# Shaping a minibinder for an ArsR/SmtB regulator

The target, a bacterial metalloregulator of the ArsR/SmtB transcription factor family, presents a mixed surface of basic side chains, small polar groups and an exposed tryptophan. A binder must cover the nonpolar patches while replacing the hydrogen bonds that polar groups lose when water is displaced.

Target sequence: METITLHHSAPQAVSLLKAMANERRLLILCYLLEGELSVGTMSDRLELSQSALSQHLAWLRRDGLVATRKESQTVFYRLRSQEVKSMIQLLQQMYC

Starting binder, 85 residues: SPSRKERLRAQVLDAAEEARARVREVAAERGDGASAEAKQKEISENVEVILENIDEVEEDDEESLDFIEEMIDEGQEEVERIIEQ

Computed backbone of the complex, before any changes:
Amino acid sequence: METITLHHSAPQAVSLLKAMANERRLLILCYLLEGELSVGTMSDRLELSQSALSQHLAWLRRDGLVATRKESQTVFYRLRSQEVKSMIQLLQQMYC
Amino acid sequence: SPSRKERLRAQVLDAAEEARARVREVAAERGDGASAEAKQKEISENVEVILENIDEVEEDDEESLDFIEEMIDEGQEEVERIIEQ
Repeated sequence: METITLHHSAPQAVSLLKAMANERRLLILCYLLEGELSVGTMSDRLELSQSALSQHLAWLRRDGLVATRKESQTVFYRLRSQEVKSMIQLLQQMYC
Repeated sequence: SPSRKERLRAQVLDAAEEARARVREVAAERGDGASAEAKQKEISENVEVILENIDEVEEDDEESLDFIEEMIDEGQEEVERIIEQ
């Protein structure tokens, strides 16, 4: 296990936790555990307009929880890293 | 004097009221009440998310409040597109 300096990582970790502290954003993250999803697919599953959903996704993207990939005219969202995925899986195990 | 969060909240609520009124006006011009109902719902969902984001941010978290202002600006553009559909 590599040693990292927490004082360089702490602000990033706090921002990440704050972005997760919202029920809608947490549900989005849980849906993304299975793989990439387009905004349209998430909108249908969450029964939320694409514009409202995009606001949550913008917050998650800014704070490093999700990343995007563009294919033609469609944008797909995925969990940014295995570390993020592991955190969401842990929460799912504990509370779902 | 109102705080930054209070001013942003008021701005969003005022913009939402104006947008909802505009949706009703356009719907009356077009005779399309069903489209208006869907547009009202979409605007309300958008506003609810922005207000929630404002409430979650601390007053001294200037970077997050700046980001919210960008989201408000982008949301106003999206609302205009919704109205004109």

All structures and binding effects here are computed, not measured. The binder initially meets the target through its second helix (positions 42 to 56), the following loop and its third helix (positions 64 to 78). Each variant carries two binder substitutions and is compared with the incumbent, the best design so far.

## Asn53Asp and Phe67Trp

Asn53 hydrogen-bonds to target Arg25, while Phe67 rests against target Ala58, Trp59 and Arg62. The predicted interface is far worse than the incumbent's. No reliable pose emerges, so neither the added charge nor the larger ring can be singled out.

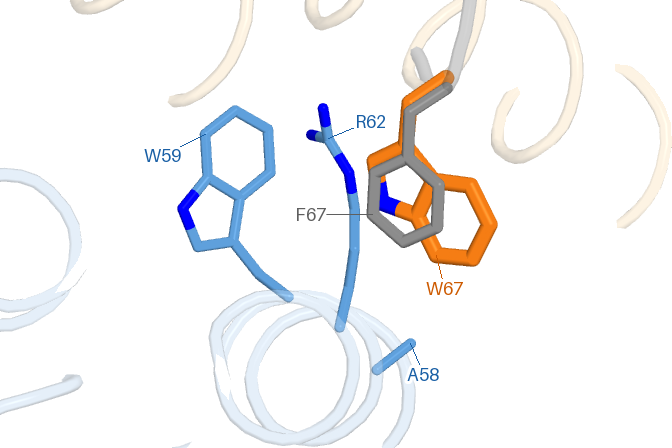
Phe67Trp beside target Ala58, Trp59 and Arg62, with the old side chain gray, the new one orange and target residues blue. Throughout, dashed lines are the polar contacts of just the one model drawn; the discussion ignores those that don't recur across predictions.

## Ser64Thr and Ile68Glu

Ser64 hydrogen-bonds to target Arg62, and Ile68 lies against target Trp59. This variant seems, in the model, to bind less strongly. Its placement is uncertain, but a carboxylate is plausibly a poor replacement for hydrocarbon beside an indole ring.

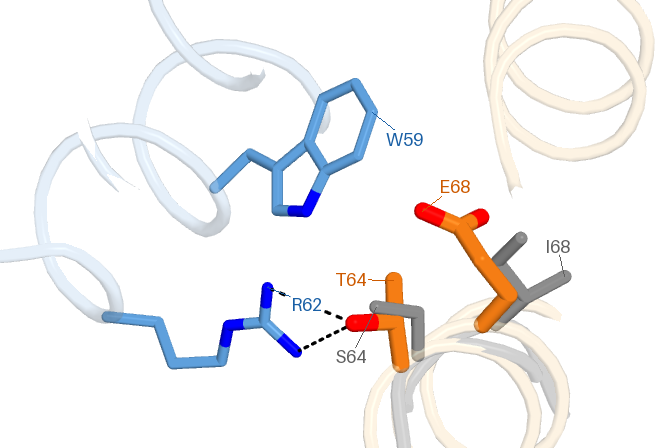
Ser64Thr and Ile68Glu with target Trp59 and Arg62.

## Ile50Leu and Asn53Arg

Ile50 contacts target Gln55, and Asn53 bonds to target Arg25. The computed verdict is far better, making this the incumbent. Leu50 only grazes Gln55, whereas Arg53 lies against target Trp59 and forms a salt bridge with target Asp63. Arginine's long, flat-tipped side chain suits an aromatic face, which may outweigh repulsion from target Arg25 and Arg62 nearby.

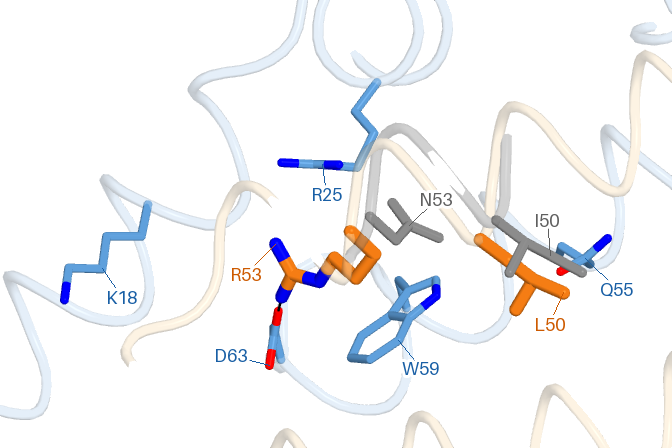
Asn53Arg and Ile50Leu with target Arg25, Gln55, Trp59 and Asp63.

## Glu42Lys and Glu48Ile

Glu42 touches target Ser49 and hydrogen-bonds to target Ser51; Glu48 pairs with target Arg24. The modelled interface is much poorer. Lys42 keeps only the Ser49 contact, and Ile48 finds no steady partner. Removing acids that face a basic surface probably costs both attraction and hydrogen bonding.

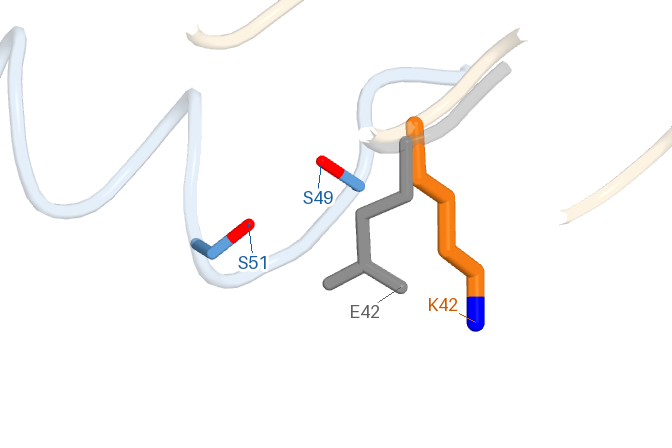
Glu42Lys with target Ser49 and Ser51.

## Glu42Lys and Val49Leu

Glu42 contacts the target's Ser49 and Ser51, while Val49 nestles against target Ala52, Gln55 and His56. The variant is predicted to bind far less strongly, with no dependable pose. Leucine may crowd the site, although Glu42Lys alone could be responsible.

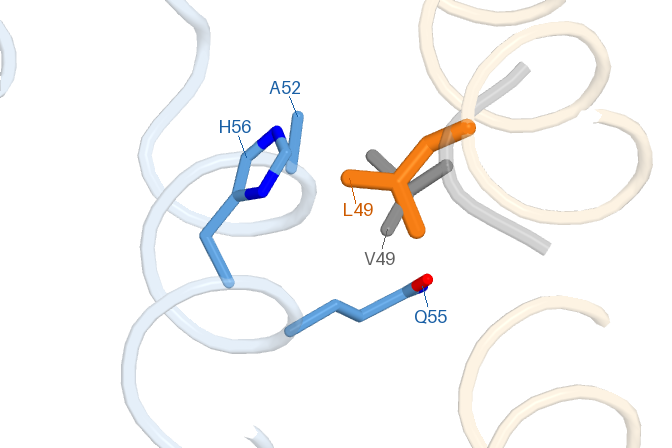
Val49Leu with target Ala52, Gln55 and His56.

## Val49Tyr and Glu56Leu

Val49 sits against target Ala52, Gln55 and His56; Glu56 hydrogen-bonds to target Asn22 and pairs with target Arg25. The prediction is far worse. The model cannot place this binder confidently, perhaps because tyrosine is too bulky and leucine cannot satisfy polar partners.

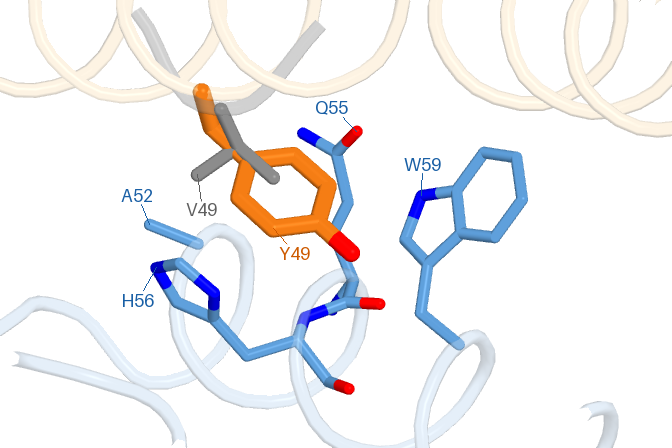
Val49Tyr, overlaid on the earlier pose, with target Ala52, Gln55, His56 and Trp59.

## Val49His and Glu52Arg

Val49 adjoins target His56, and Glu52 hydrogen-bonds to target Asn22. The computed interface falls far below the incumbent's. Without a trustworthy pose, one can only suspect crowding at position 49 or repulsion between Arg52 and the target's arginines.

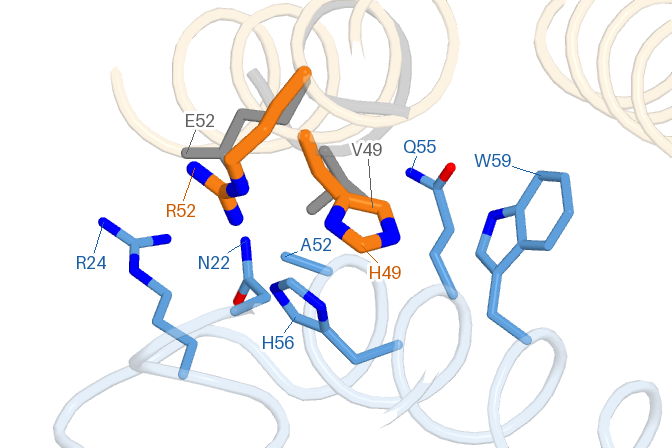
Val49His and Glu52Arg, overlaid on the earlier pose, with target Asn22, Arg24, Gln55 and His56.

## Glu42Asn and Glu45Asp

Glu42 bonds to target Ser51; Glu45 touches target Leu48 and hydrogen-bonds to the backbone and side chain of target Ser49. Predicted binding is much weaker. Asn42 bonds to both serines, but Asp45 retains only the Leu48 contact. Aspartate keeps the charge yet, one methylene shorter, apparently cannot reach Ser49.

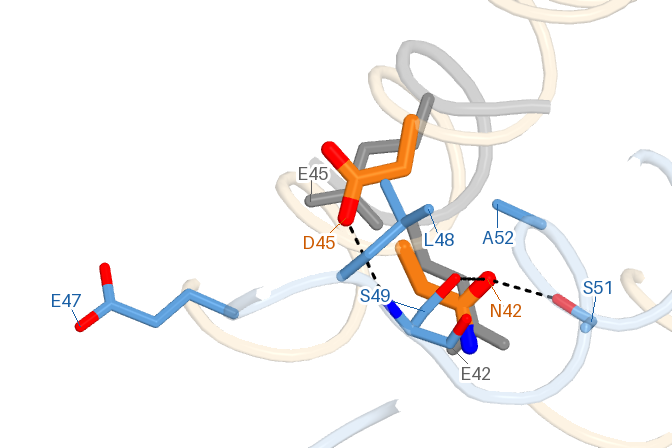
Glu45Asp and Glu42Asn with target Leu48, Ser49 and Ser51.

## Glu56Asn and Ser64Asn

Glu56 engages target Asn22 and Arg25, and Ser64 bonds to target Arg62. The computed verdict is better, and both substitutions carry forward. Asn56 settles against target Lys18 and Trp59, while Asn64 preserves the Arg62 bond. Binder Glu52 takes over the Arg25 salt bridge and also touches Trp59. This rearrangement may explain the gain, even though binder Arg53 loses its bridge to target Asp63.

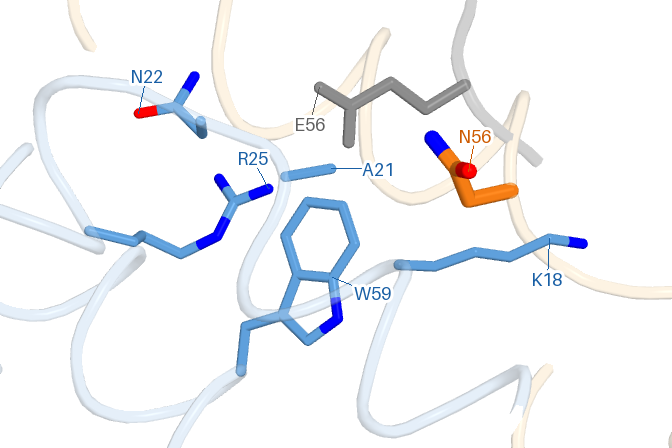
Glu56Asn with target Lys18, Asn22, Arg25 and Trp59.

## Asn46Ile and Glu78Gln

Asn46 hydrogen-bonds to target Ser51 and Gln55 and touches target Ala52; Glu78 rests against Ser51. The predicted interface is far better, and this variant becomes the incumbent. Ile46 fits against Ser51 and Ala52, while Gln78 bonds to the Ser51 backbone and to Gln55. The pair plausibly divides the work: isoleucine supplies nonpolar contact, and glutamine, able to donate hydrogen bonds as well as accept them, serves the polar groups.

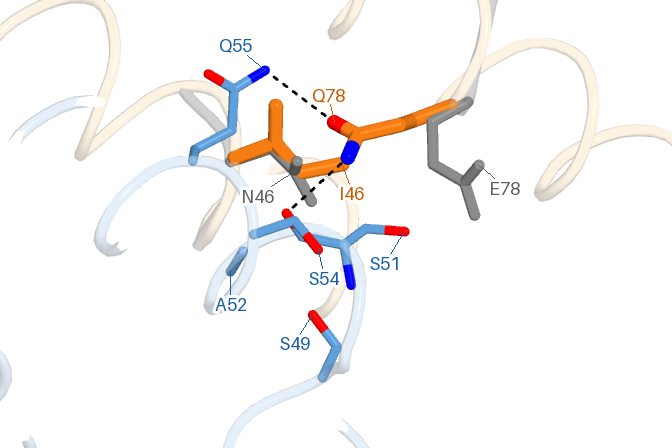
Asn46Ile and Glu78Gln with target Ser51, Ala52 and Gln55.

## Ile46Arg and Phe67Tyr

Ile46 covers target Ser51 and Ala52, and Phe67 touches target Ala58 and Arg62. In the model, the variant binds far less strongly. Arg46 bonds to the Ser51 backbone, but binder Gln78 loses its own bond there, suggesting competition. Tyr67 also gives up the Ala58 contact.

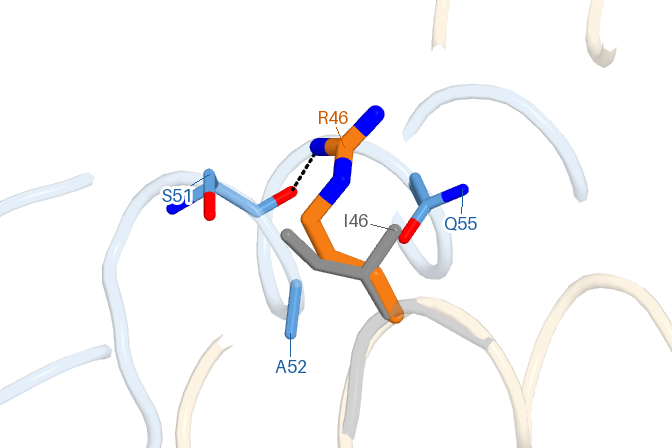
Ile46Arg with target Ser51, Ala52 and Gln55.

## Val49Gln and Met71Phe

Val49 contacts target Gln55 and His56, and Met71 has a backbone hydrogen bond with Gln55. The prediction is far worse, and no clear pose results. Both replacements are larger, so crowding around Gln55 is a reasonable guess.

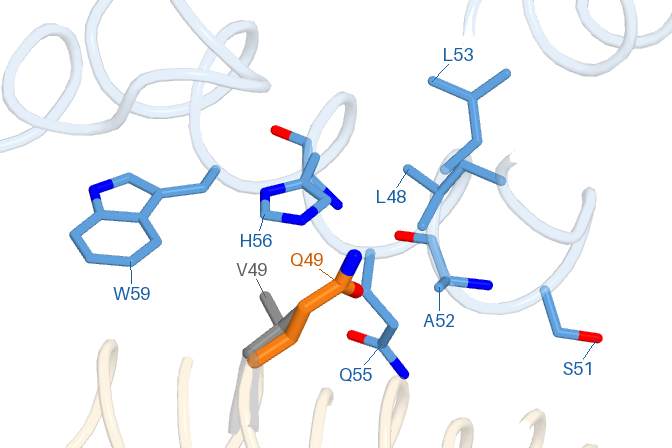
Val49Gln, overlaid on the earlier pose, with target Ala52, Gln55, His56 and Trp59.

## Val49Tyr and Glu52Phe

Val49 lies against target Gln55 and His56; Glu52 engages target Asn22, Arg25 and Trp59. The modelled interface is much poorer, with uncertain docking. Phenylalanine cannot replace glutamate's polar bonds, and a larger residue at position 49 again accompanies a loss.

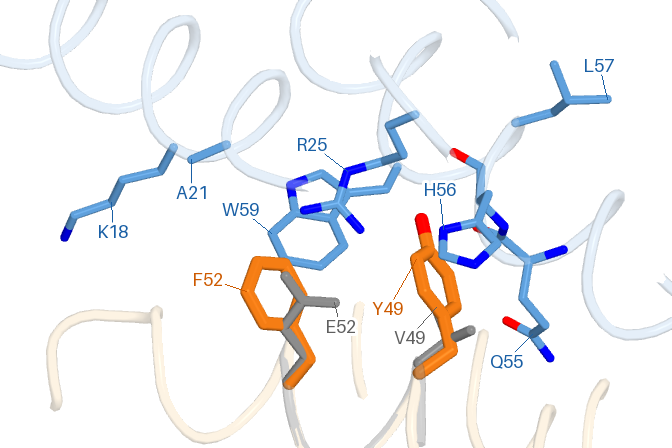
Val49Tyr and Glu52Phe, overlaid on the earlier pose, with target Arg25, Gln55, His56 and Trp59.

## Arg53Leu and Met71Ile

Arg53 lies against target Trp59, and Met71 bonds to target Gln55 through a backbone group. Binding is expected to be far weaker. No reliable pose shows why, though leucine lacks arginine's reach and branched isoleucine is less adaptable than methionine.

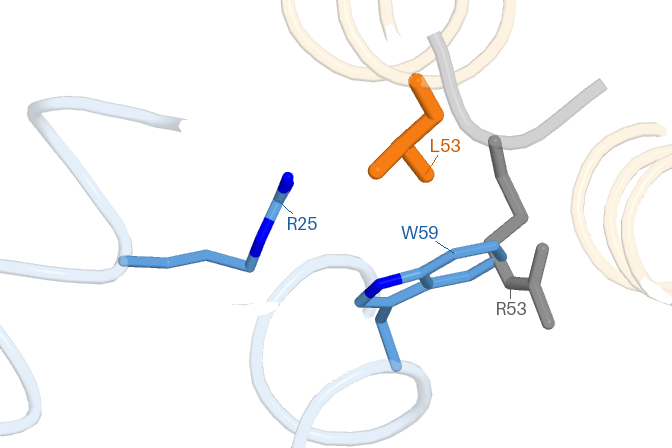
Arg53Leu with target Arg25 and Trp59.

## Glu45Arg and Glu63Asp

Glu45 holds target Leu48 and Ser49, while binder Glu63 has a backbone hydrogen bond with target Arg62. The computed verdict is far worse. The binder adopts a different pose, in which Arg45 has no lasting partner and its Asp63 meets target Arg24 and Leu48. Losing the Ser49 bonds may release the original arrangement.

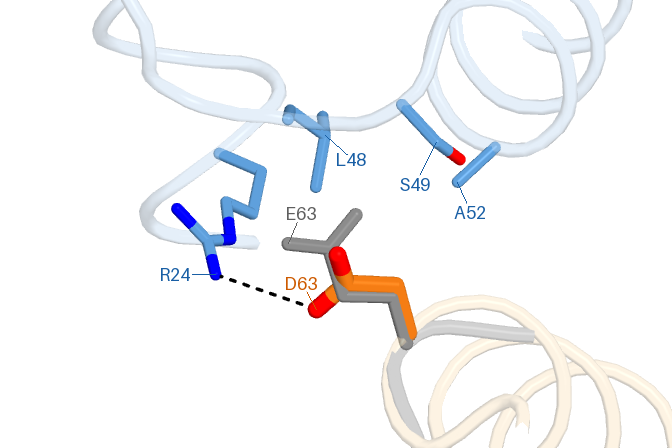
Glu63Asp, with the old binder overlaid on the new pose, near target Arg24, Leu48 and Ser49.

## Glu45Trp and Asn56Glu

Glu45 hydrogen-bonds to target Ser49; Asn56 touches target Lys18 and Trp59 and has a backbone bond with Lys18. The predicted interface is far poorer. Trp45 covers target Leu48, Ser49 and Ala52 without hydrogen bonding, and Glu56 reclaims target Arg25 at binder Glu52's expense. Added bulk apparently does not repay the lost polar contacts.

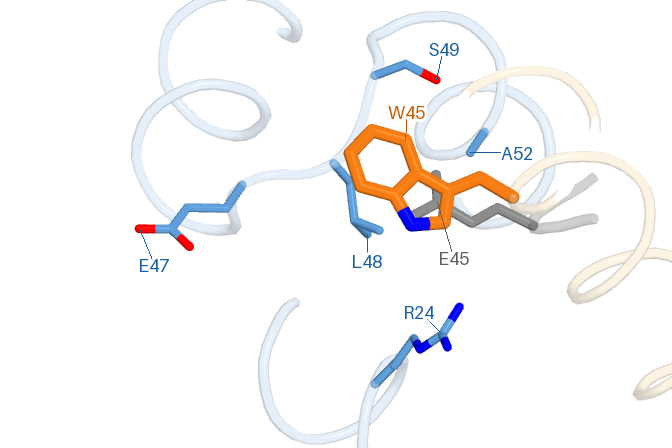
Glu45Trp with target Leu48, Ser49 and Ala52.

## Arg53Asn and Glu74Thr

Arg53 contacts target Trp59, whereas Glu74 only brushes target Gln55. The variant seems to bind much less strongly in the model. Thr74 remains marginal. Asn53 touches Trp59 and bonds to target Arg25, but binder Glu52 loses both partners, which suggests that position 53 influences its neighbour's fit.

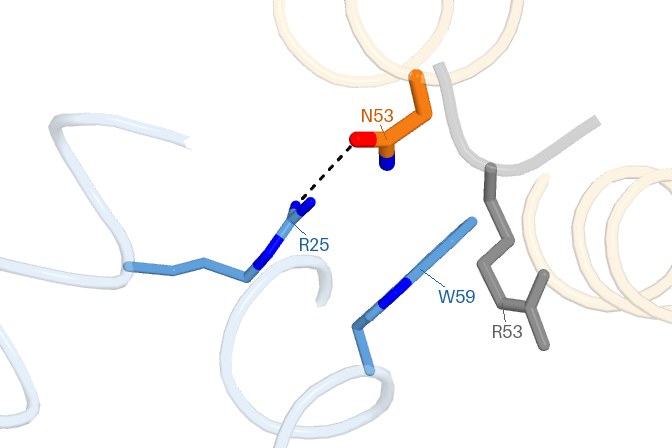
Arg53Asn with target Arg25 and Trp59.

## Asn56Asp and Gln78Lys

Asn56 engages target Lys18 and Trp59, and Gln78 bonds to target Ser51 and Gln55. The prediction is far worse. Both replacements still touch the target but lose their hydrogen bonds, and binder Glu58 loses its salt bridge to Lys18. Neutral amides appear to suit these positions better than charges.

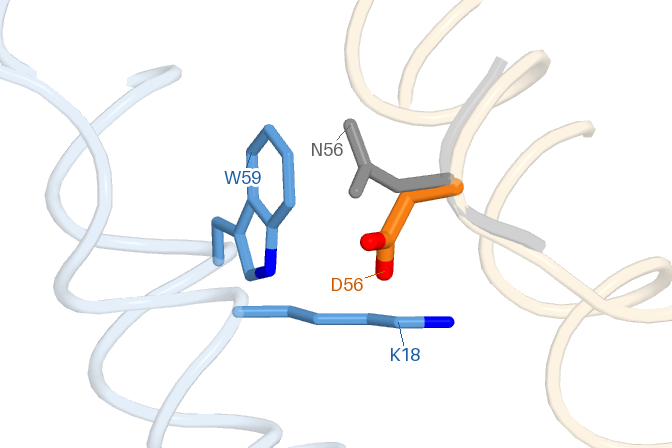
Asn56Asp with target Lys18 and Trp59.

## What the target asks of a binder

The best design carries Asn46Ile, Ile50Leu, Asn53Arg, Glu56Asn, Ser64Asn and Glu78Gln. Its modelled interface is confident, and its predicted binding far exceeds the starting design's.

Final sequence: SPSRKERLRAQVLDAAEEARARVREVAAERGDGASAEAKQKEISEIVEVLLERIDNVEEDDEENLDFIEEMIDEGQEQVERIIEQ

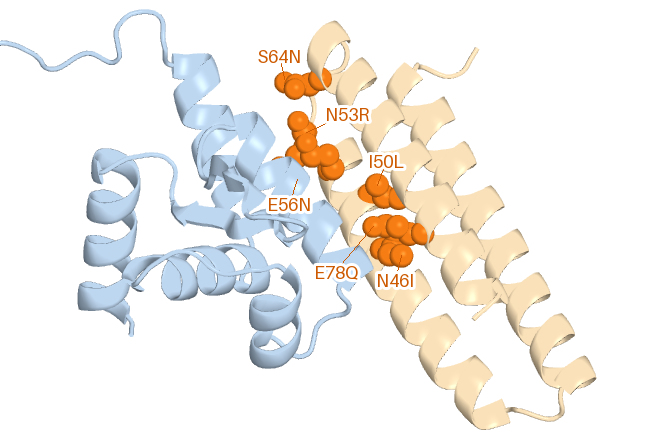
The final complex, with the target pale blue, the binder pale orange and substituted side chains as orange spheres.

Because substitutions came in pairs, individual preferences remain inferences. Around the target's Leu48 to Gln55, the predictions favor full-length Glu45 bonding to Ser49, nonpolar Ile46 over Ser51 and Ala52, and the amide of Gln78 serving Ser51 and Gln55. Compact Val49 belongs against target His56; every variant enlarging it fares far worse.

Around target Trp59, they favor long Arg53, neutral Asn56 and acidic Glu52, which also pairs with target Arg25. Binder Glu58 complements target Lys18, while Asn64 and Phe67 supply a hydrogen bond and a nonpolar ring at target Arg62.

The predictions disfavor positive charge at binder positions 42, 45, 46, 52 and 78, larger rings at 67, and an acid at 56. Reach and hydrogen-bond geometry seem to matter here as much as charge.